Client: A tyrosine on a helix stands out at this site, near a pocket of mostly nonpolar strand residues. The target is a peptidyl-prolyl cis-trans isomerase from perching birds (Passeriformes), and the binder is a nanobody.

Target sequence: MAVLLETTAGDLVIDLYTEERPQACLNFLKLCKVKYYNYCLIHHVQQDFIIQTGDPTGTGHGGESIFRQLYGDQARYFEAEKVPRIRHKKKGTVSMVNNGSDQHGSQFLITTGENLDYLDGVHTVFGEVTEGLDVLNTINETFVDKDFIPYQDIRINHAVILDDPFDDPPALVKSCSSLILIKVCL

Starting nanobody: QVQLQESGGGLVQAGGSLRLSCAASRSIDSINTLNWYRQPPGMQRELVATIFLDGSIDYADSVKGRFTISRDRARNTVYLQMNSLKPEDTGVYYCNAYKSPGGIPIRKIYWGQGTQVTVSS

Modelled complex:
Amino acid sequence: MAVLLETTAGDLVIDLYTEERPQACLNFLKLCKVKYYNYCLIHHVQQDFIIQTGDPTGTGHGGESIFRQLYGDQARYFEAEKVPRIRHKKKGTVSMVNNGSDQHGSQFLITTGENLDYLDGVHTVFGEVTEGLDVLNTINETFVDKDFIPYQDIRINHAVILDDPFDDPPALVKSCSSLILIKVCL
Amino acid sequence: QVQLQESGGGLVQAGGSLRLSCAASRSIDSINTLNWYRQPPGMQRELVATIFLDGSIDYADSVKGRFTISRDRARNTVYLQMNSLKPEDTGVYYCNAYKSPGGIPIRKIYWGQGTQVTVSS
């Protein structure tokens, strides 16, 4: 089960743990399908720790789950899946970002360090980078300001689904429209 | 910033017990994980025990059933009760805290300076 992220720094292939993380993987795949991640910034890069993306506002404070589109505002976030425990052992671990309340929206991180044990159970591992580790290393080494914001924008141009085992929910709606695409993806 | 200070280490005979304390300079109520690590002589630091924000606990297999991690929110302190100690438990013990404010995973990792535990045969 895989997604291709076509970034301005190159391509990354992410394999998804669909059996272990059905909710996180469903959320991620359907957000890709509705083009929610198109043109999202990699808005934080912390060298040898993580890169962070998946916020259409580019601020680090935005984003929402696919379940908001399906079930309304009360479902903007979904509960973190904690079982089974999957550790942040290797570089290229892909995790949903914790919103501060053990819930997730759209933001995800990719680890650029190893054995990040203190992230386990906080940010939910749902996949791993299997191709493009050289691209991940290039992003890891980009110049950033004191707030970890890259001086040169790095964007997800497209998120291409290579295989999707989940049926589309009936209320699935594309999140990007012509009015929204002027400078910022929603 | 959170400052962490470990105490309670020392020399103990095999089969004995020690209780380590980790005092935090600020409230621990909102900290995402509180951990104990240890570094055996000549080896890399290894995770021993974790308390998560929701109160769930995880232990390394090597200490499961012998060690108990706990916290006292009123005292802003994390404890490691170590029973049935073995010479293999010898090392420097560190406490560690990770805080992820407001959905932004910033590298806010706070380490103590460590406390030595020596278990003699």

How do they meet?

Consultant: That tyrosine is the target's Tyr118, touched by the binder's Thr33, Tyr98 and Ile109. CDR3 places Pro105 in the pocket, while CDR2 aspartates pair with the target's Lys82 and Arg87. Structures and binding effects alike are computed, not measured, and may be mistaken.

Client: What does T33G/I104T do, with one edit in CDR1 and one in CDR3?

Consultant: Predicted affinity falls sharply. In the baseline, Thr33 hydrogen-bonds to the backbone of target Tyr118, and Ile104 rests against target His61. The mutant has no reliable placement, so its contacts are unknown. Losing either the hydroxyl at 33 or nonpolar bulk at 104 could be responsible.

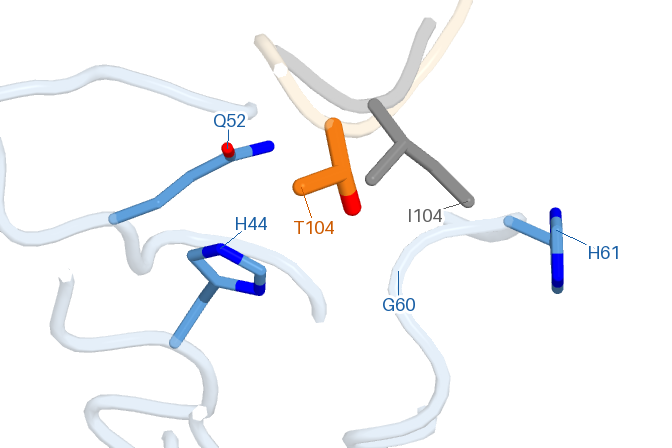
I104T near target His44, Gln52, Gly60 and His61, with the old side chain gray, the new one orange and target residues blue. The close-ups each come from a single predicted structure, whose polar contacts are dashed; the text follows the consensus of the predictions, so the two can differ.

Client: And P105E, in CDR3?

Consultant: Predicted affinity is essentially unchanged, and the baseline stays. Proline lies against target Ile50, Gln52, Val97, Leu109 and His123. Glutamate keeps the backbone bond to target Gln46, adds one to Gln52, touches Phe49 and Ile50, and hydrogen-bonds to His123. The new bonds may offset the cost of putting a charge in a greasy pocket.

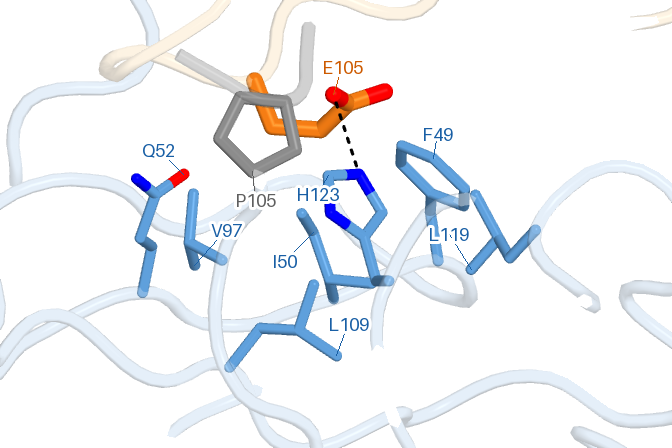
P105E among target Phe49, Ile50, Gln52, Val97 and His123.

Client: How does N32I fare in CDR1?

Consultant: It is predicted to diminish binding. Asn32 leans on target Val122, which might seem a natural partner for isoleucine, but the mutant cannot be placed with confidence. Asparagine's shape or polarity may suit the loop better.

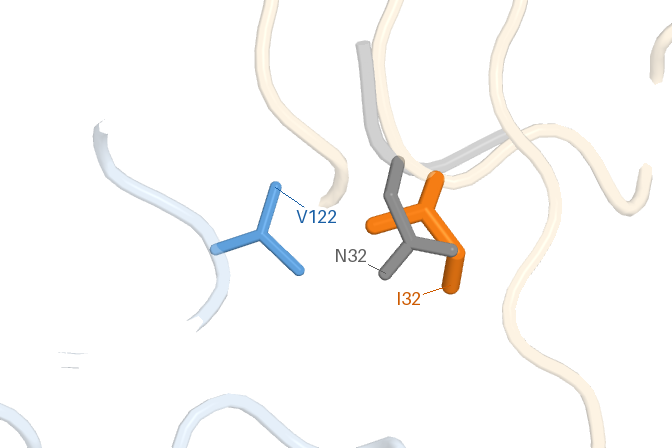
N32I beside target Val122.

Client: What about D58A/G103K, in CDR2 and CDR3?

Consultant: Predicted affinity falls. Asp58 forms a salt bridge with target Arg87, which alanine cannot make. Gly103 skims target Gly60, Val97 and Asn98, where a long lysine may not fit. With no dependable structure for the mutant, either explanation remains possible.

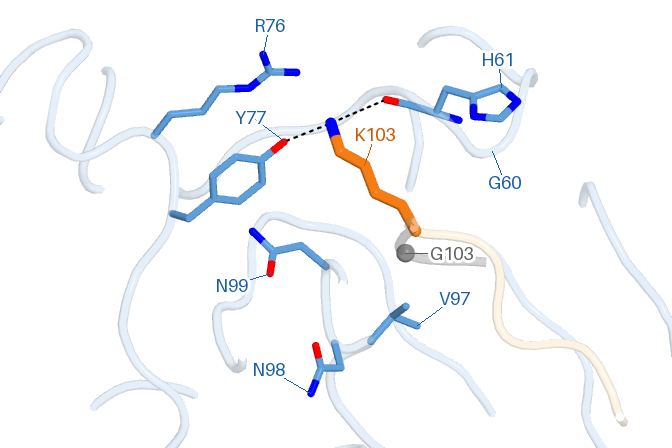
G103K with target Gly60, His61, Val97, Asn98 and Asn99.

Client: And N32L/S56I, in CDR1 and CDR2?

Consultant: This pair is predicted to diminish binding. Leu32 only grazes target Val122, where asparagine sits snugly. Ser56 has no lasting contact, and Ile56 merely brushes target Lys82. The extra hydrophobic surface apparently finds little to cover.

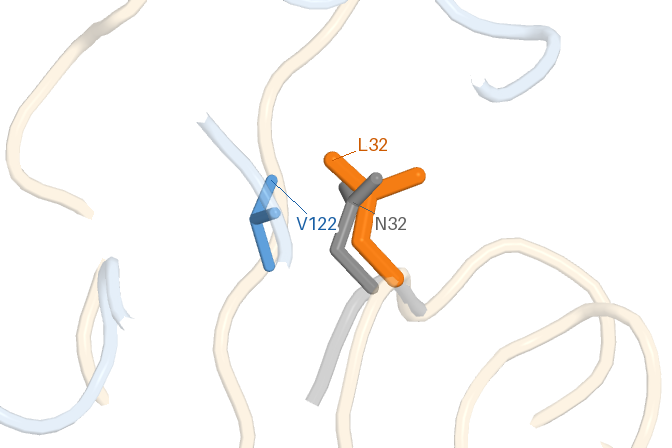
N32L next to target Val122.

Client: What happens when I104V/I109V shortens two CDR3 side chains?

Consultant: Predicted affinity holds about level, so the starting design remains the baseline. Val109 still reaches target Tyr118. Val104 loosens against target His61, and the binder's Pro105 loses target Leu109, but these losses seem to matter little here.

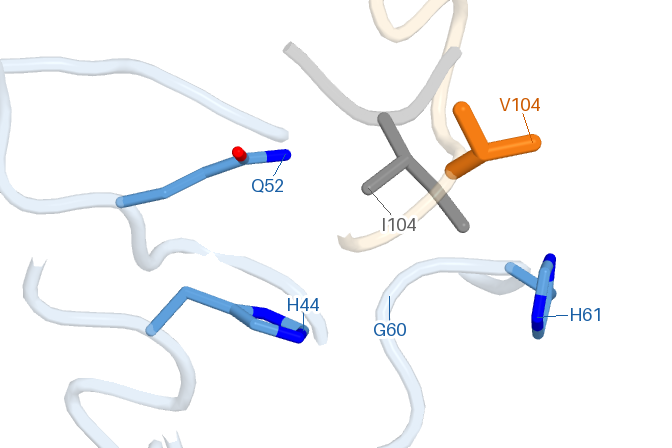
I104V with target His44, Gln52, Gly60 and His61.

Client: And P105V?

Consultant: Predicted affinity rises, and this mutant becomes the baseline. Valine keeps most of proline's pocket contacts and adds target Phe49. Unlike proline, it has a backbone NH to donate, and its backbone now bonds to target Gln52 as well as Gln46. Nearby, the binder's Gly103 bonds to Gln52, and Ile104 meets target His44 and Gly60. Glutamate brings those same gains without a net benefit, so valine's advantage probably lies in combining them with a compact, nonpolar side chain.

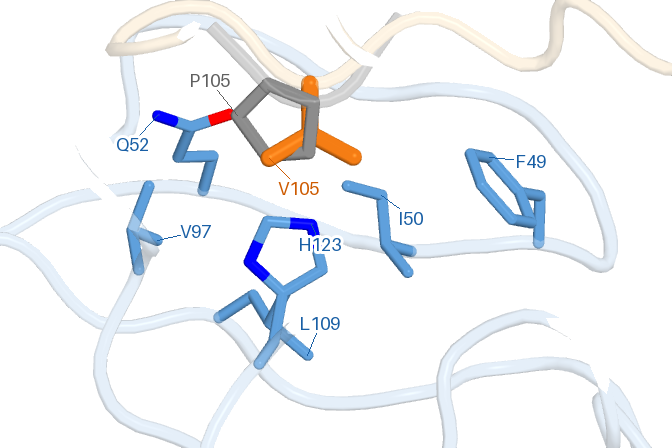
P105V among target Phe49, Ile50, Gln52, Val97, Leu109 and His123.

Client: On that baseline, what comes of T33I/G102S, in CDR1 and CDR3?

Consultant: Predicted affinity falls. Ile33 presses on target Tyr118 and Val122, which threonine only brushes in this baseline. Ser102 turns glycine's faint contact into a hydrogen bond with the backbone of target Asn99. The binder's Ile104 loses target Gly60, but the contacts mostly look like gains and do not explain the result.

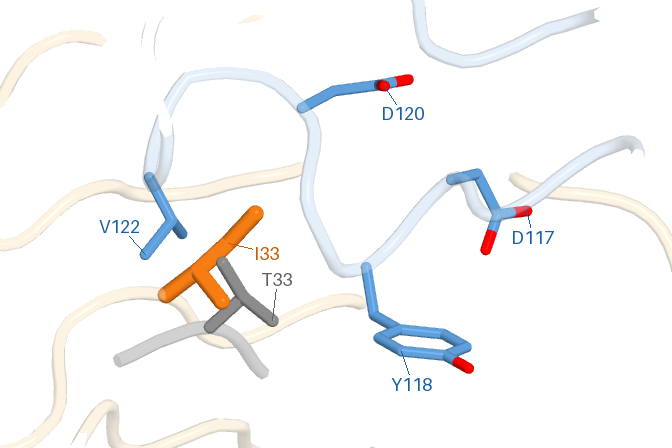
T33I near target Asp117, Tyr118, Asp120 and Val122.

Client: And T33I/Y98A, with the second edit early in CDR3?

Consultant: That is predicted to diminish binding greatly. Tyr98 lies across target Tyr118, Leu119 and Val122 and hydrogen-bonds to His123. Alanine is too small to span that patch, and no trustworthy complex emerges. Since the other T33I mutant suffers less, losing the ring is the likelier cause of the extra drop, though it is not isolated.

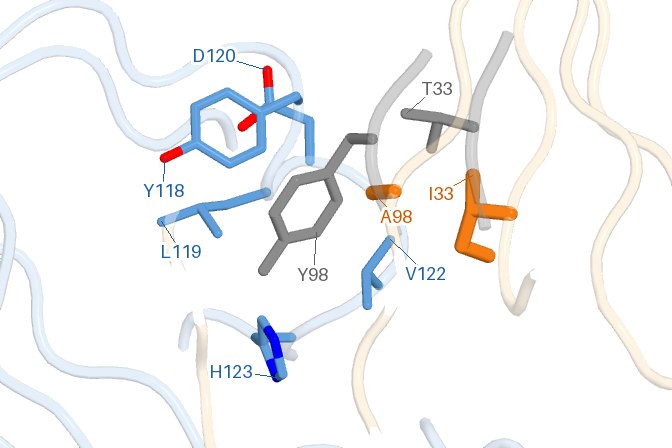
Y98A and T33I with target Tyr118, Leu119, Val122 and His123.

Client: What about I106R/I109P, both in CDR3?

Consultant: Together they are predicted to boost binding, and both join P105V in the baseline. Arg106, like the isoleucine it replaces, hardly meets the target, and Pro109 preserves the contact with target Tyr118. The gain appears between them: the binder's Arg107 now bonds to the backbone of target Gln47 and, through its own backbone, to Tyr118. Proline restricts the backbone, so a reshaped loop may outweigh the losses, which include Ile104 leaving target Gly60 and His61.

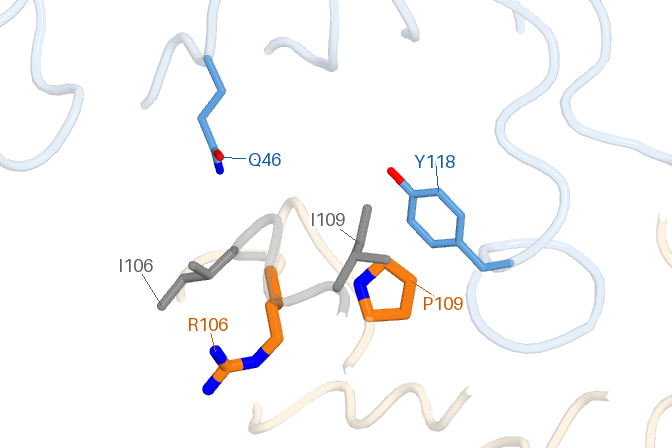
I106R and I109P with target Gln46 and Tyr118.

Client: How does N32F/V105I compare?

Consultant: Predicted affinity falls steeply. Phe32 gives up asparagine's contact with target Val122 and finds no stable replacement. Ile105 stays in the pocket but loses target Leu109 and the backbone bond to Gln52. Its extra carbon may shift the loop, although N32F could also account for much of the drop.

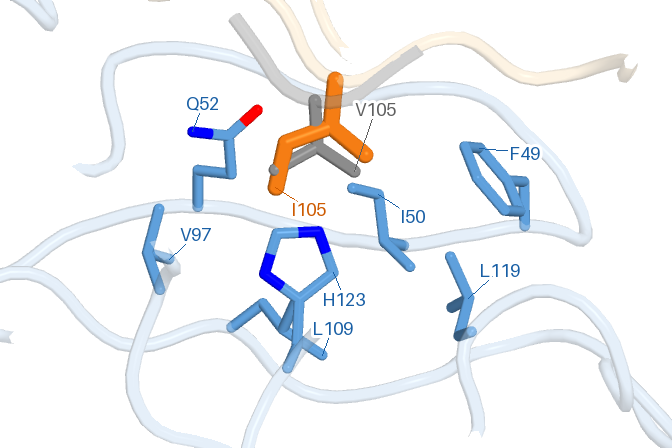
V105I among target Phe49, Ile50, Gln52, Val97, Leu109 and His123.

Client: And T33S/F52L, in CDR1 and CDR2?

Consultant: Predicted affinity rises substantially, and both edits enter the baseline. Ser33 touches target Tyr118 and Val122 as lightly as threonine does. Leu52 keeps target Gly121 but trades phenylalanine's contact with Arg85 for Lys82, and the binder's Asp54 regains a salt bridge to that lysine, despite nearing the like-charged target Asp102. Smaller side chains may let CDR2 settle more favorably, but neither edit can take the credit alone.

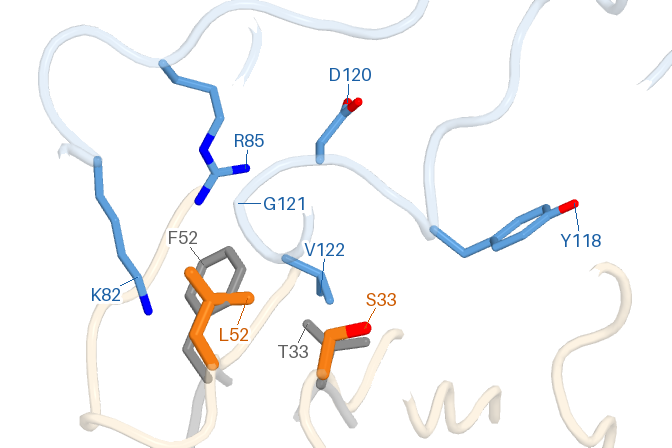
F52L and T33S with target Lys82, Arg85, Tyr118, Gly121 and Val122.

Client: What does Y98L/G103A do in CDR3?

Consultant: It is predicted to diminish binding severely. Leu98 still meets target Tyr118, Leu119 and Val122. Ala103 keeps the backbone bond to target Gln52, adds one to His44, and touches Gly60 and His61. The binder's Ile104 loses target Gln46, which hardly explains so large a drop. Perhaps leucine cannot match a flat aromatic ring, or the loop needs glycine's flexibility.

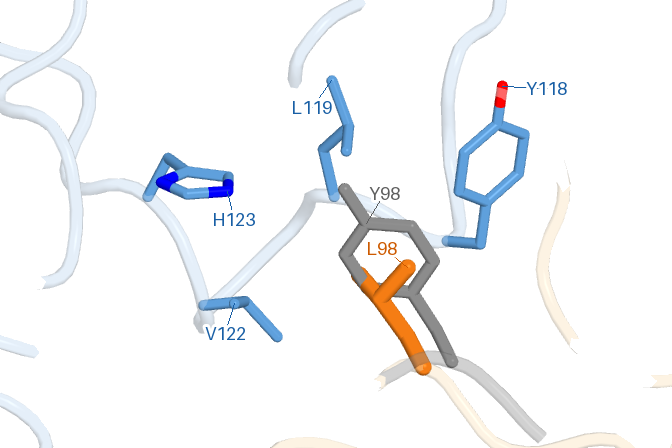
Y98L against target Tyr118, Leu119, Val122 and His123.

Client: And I104V/R107L, in the same loop?

Consultant: There is a large fall in predicted affinity. Ile104 now nestles against target His44, Gln46 and Phe148, and valine lets go of them. Leu107 loses arginine's bonds to target Gln47 and Tyr118 and only grazes Phe49. I104V is tolerated in the earlier pair, which points toward R107L, but position 104 has different partners in this baseline, so both may contribute.

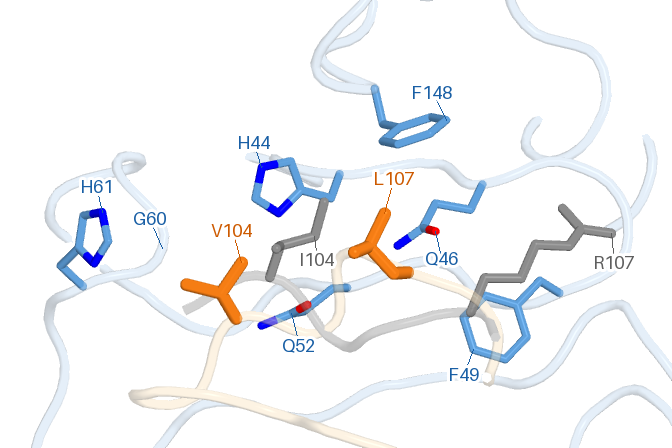
I104V and R107L with target His44, Gln46, Phe49 and Phe148.

Client: What about N96G/I104T, also in CDR3?

Consultant: Predicted affinity falls. Asn96 has only a glancing contact with target Tyr118, and glycine has no steady one. Thr104 disengages from target His44, Gln46 and Phe148, while the neighboring Val105 loses its packing against target Gln52. A smaller, polar residue seems poorly suited to 104, although glycine at 96 could also loosen the loop's base.

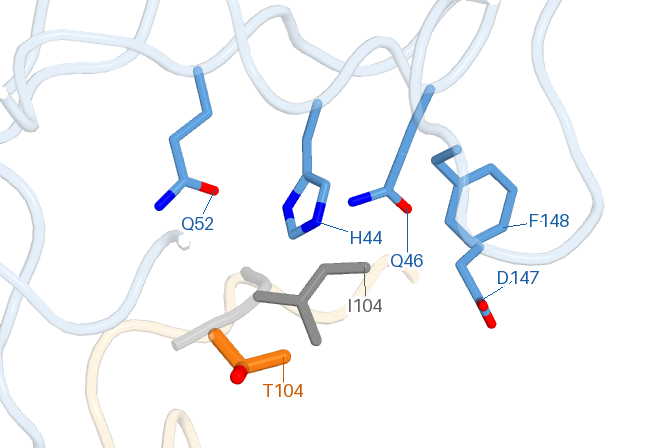
I104T near target His44, Gln46, Gln52, Asp147 and Phe148.

Client: And Y98R alone?

Consultant: This edit is predicted to diminish binding sharply. Tyrosine covers target Tyr118, Leu119 and Val122, whereas the arginine mutant has no convincing bound arrangement. Here the effect belongs to position 98 alone, and it suggests that a flexible, charged side chain is a poor substitute for a ring on this nonpolar patch.

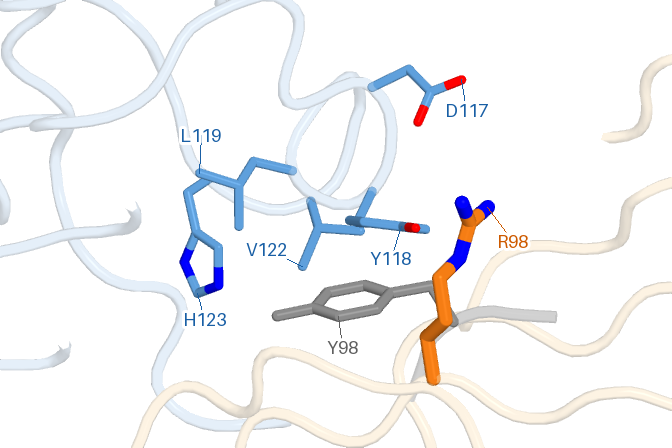
Y98R with target Asp117, Tyr118, Leu119, Val122 and His123.

Client: Which design comes out best overall?

Consultant: The one carrying T33S/F52L/P105V/I106R/I109P, with predicted affinity far above the start and a confidently modelled interface.

Its sequence: QVQLQESGGGLVQAGGSLRLSCAASRSIDSINSLNWYRQPPGMQRELVATILLDGSIDYADSVKGRFTISRDRARNTVYLQMNSLKPEDTGVYYCNAYKSPGGIVRRKPYWGQGTQVTVSS

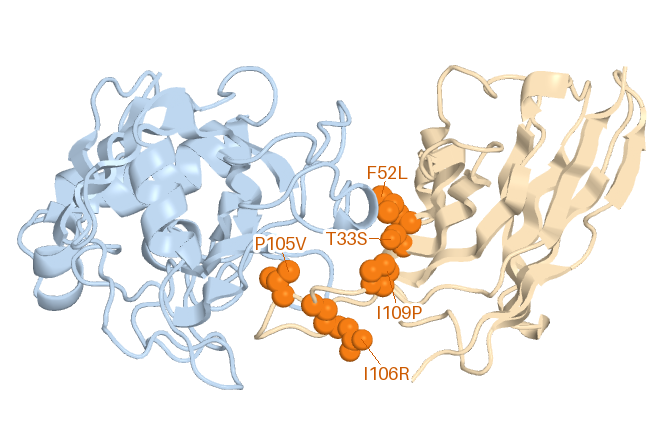
The whole final complex, with the target pale blue, the binder pale orange and side chains that differ from the start as orange spheres.

Client: So what does this target want from a binder?

Consultant: The predictions favor an interface carried mainly by CDR3. Position 105 does best with compact, nonpolar valine in the pocket and backbone bonds to target Gln46 and Gln52. Position 98 favors tyrosine over the target's Tyr118, Leu119 and Val122. Paired edits give less direct support for glycine at 103, isoleucine at 104 and a hydrogen-bonding arginine at 107, with Arg106 and Pro109 favored together.

Elsewhere on the binder, they favor Asn32 against target Val122, and the smaller Ser33 and Leu52 as a pair. Acidic residues at 54 and 58 complement the target's Lys82, Arg85 and Arg87.

They disfavor hydrophobic replacements at 32 and arginine at 98. Mutants that otherwise remove the ring at 98, enlarge 103, or put glycine or isoleucine at 33 also lose predicted affinity, though always alongside another edit. Added contacts alone are a poor guide, since several mutants gain them while predicted binding weakens.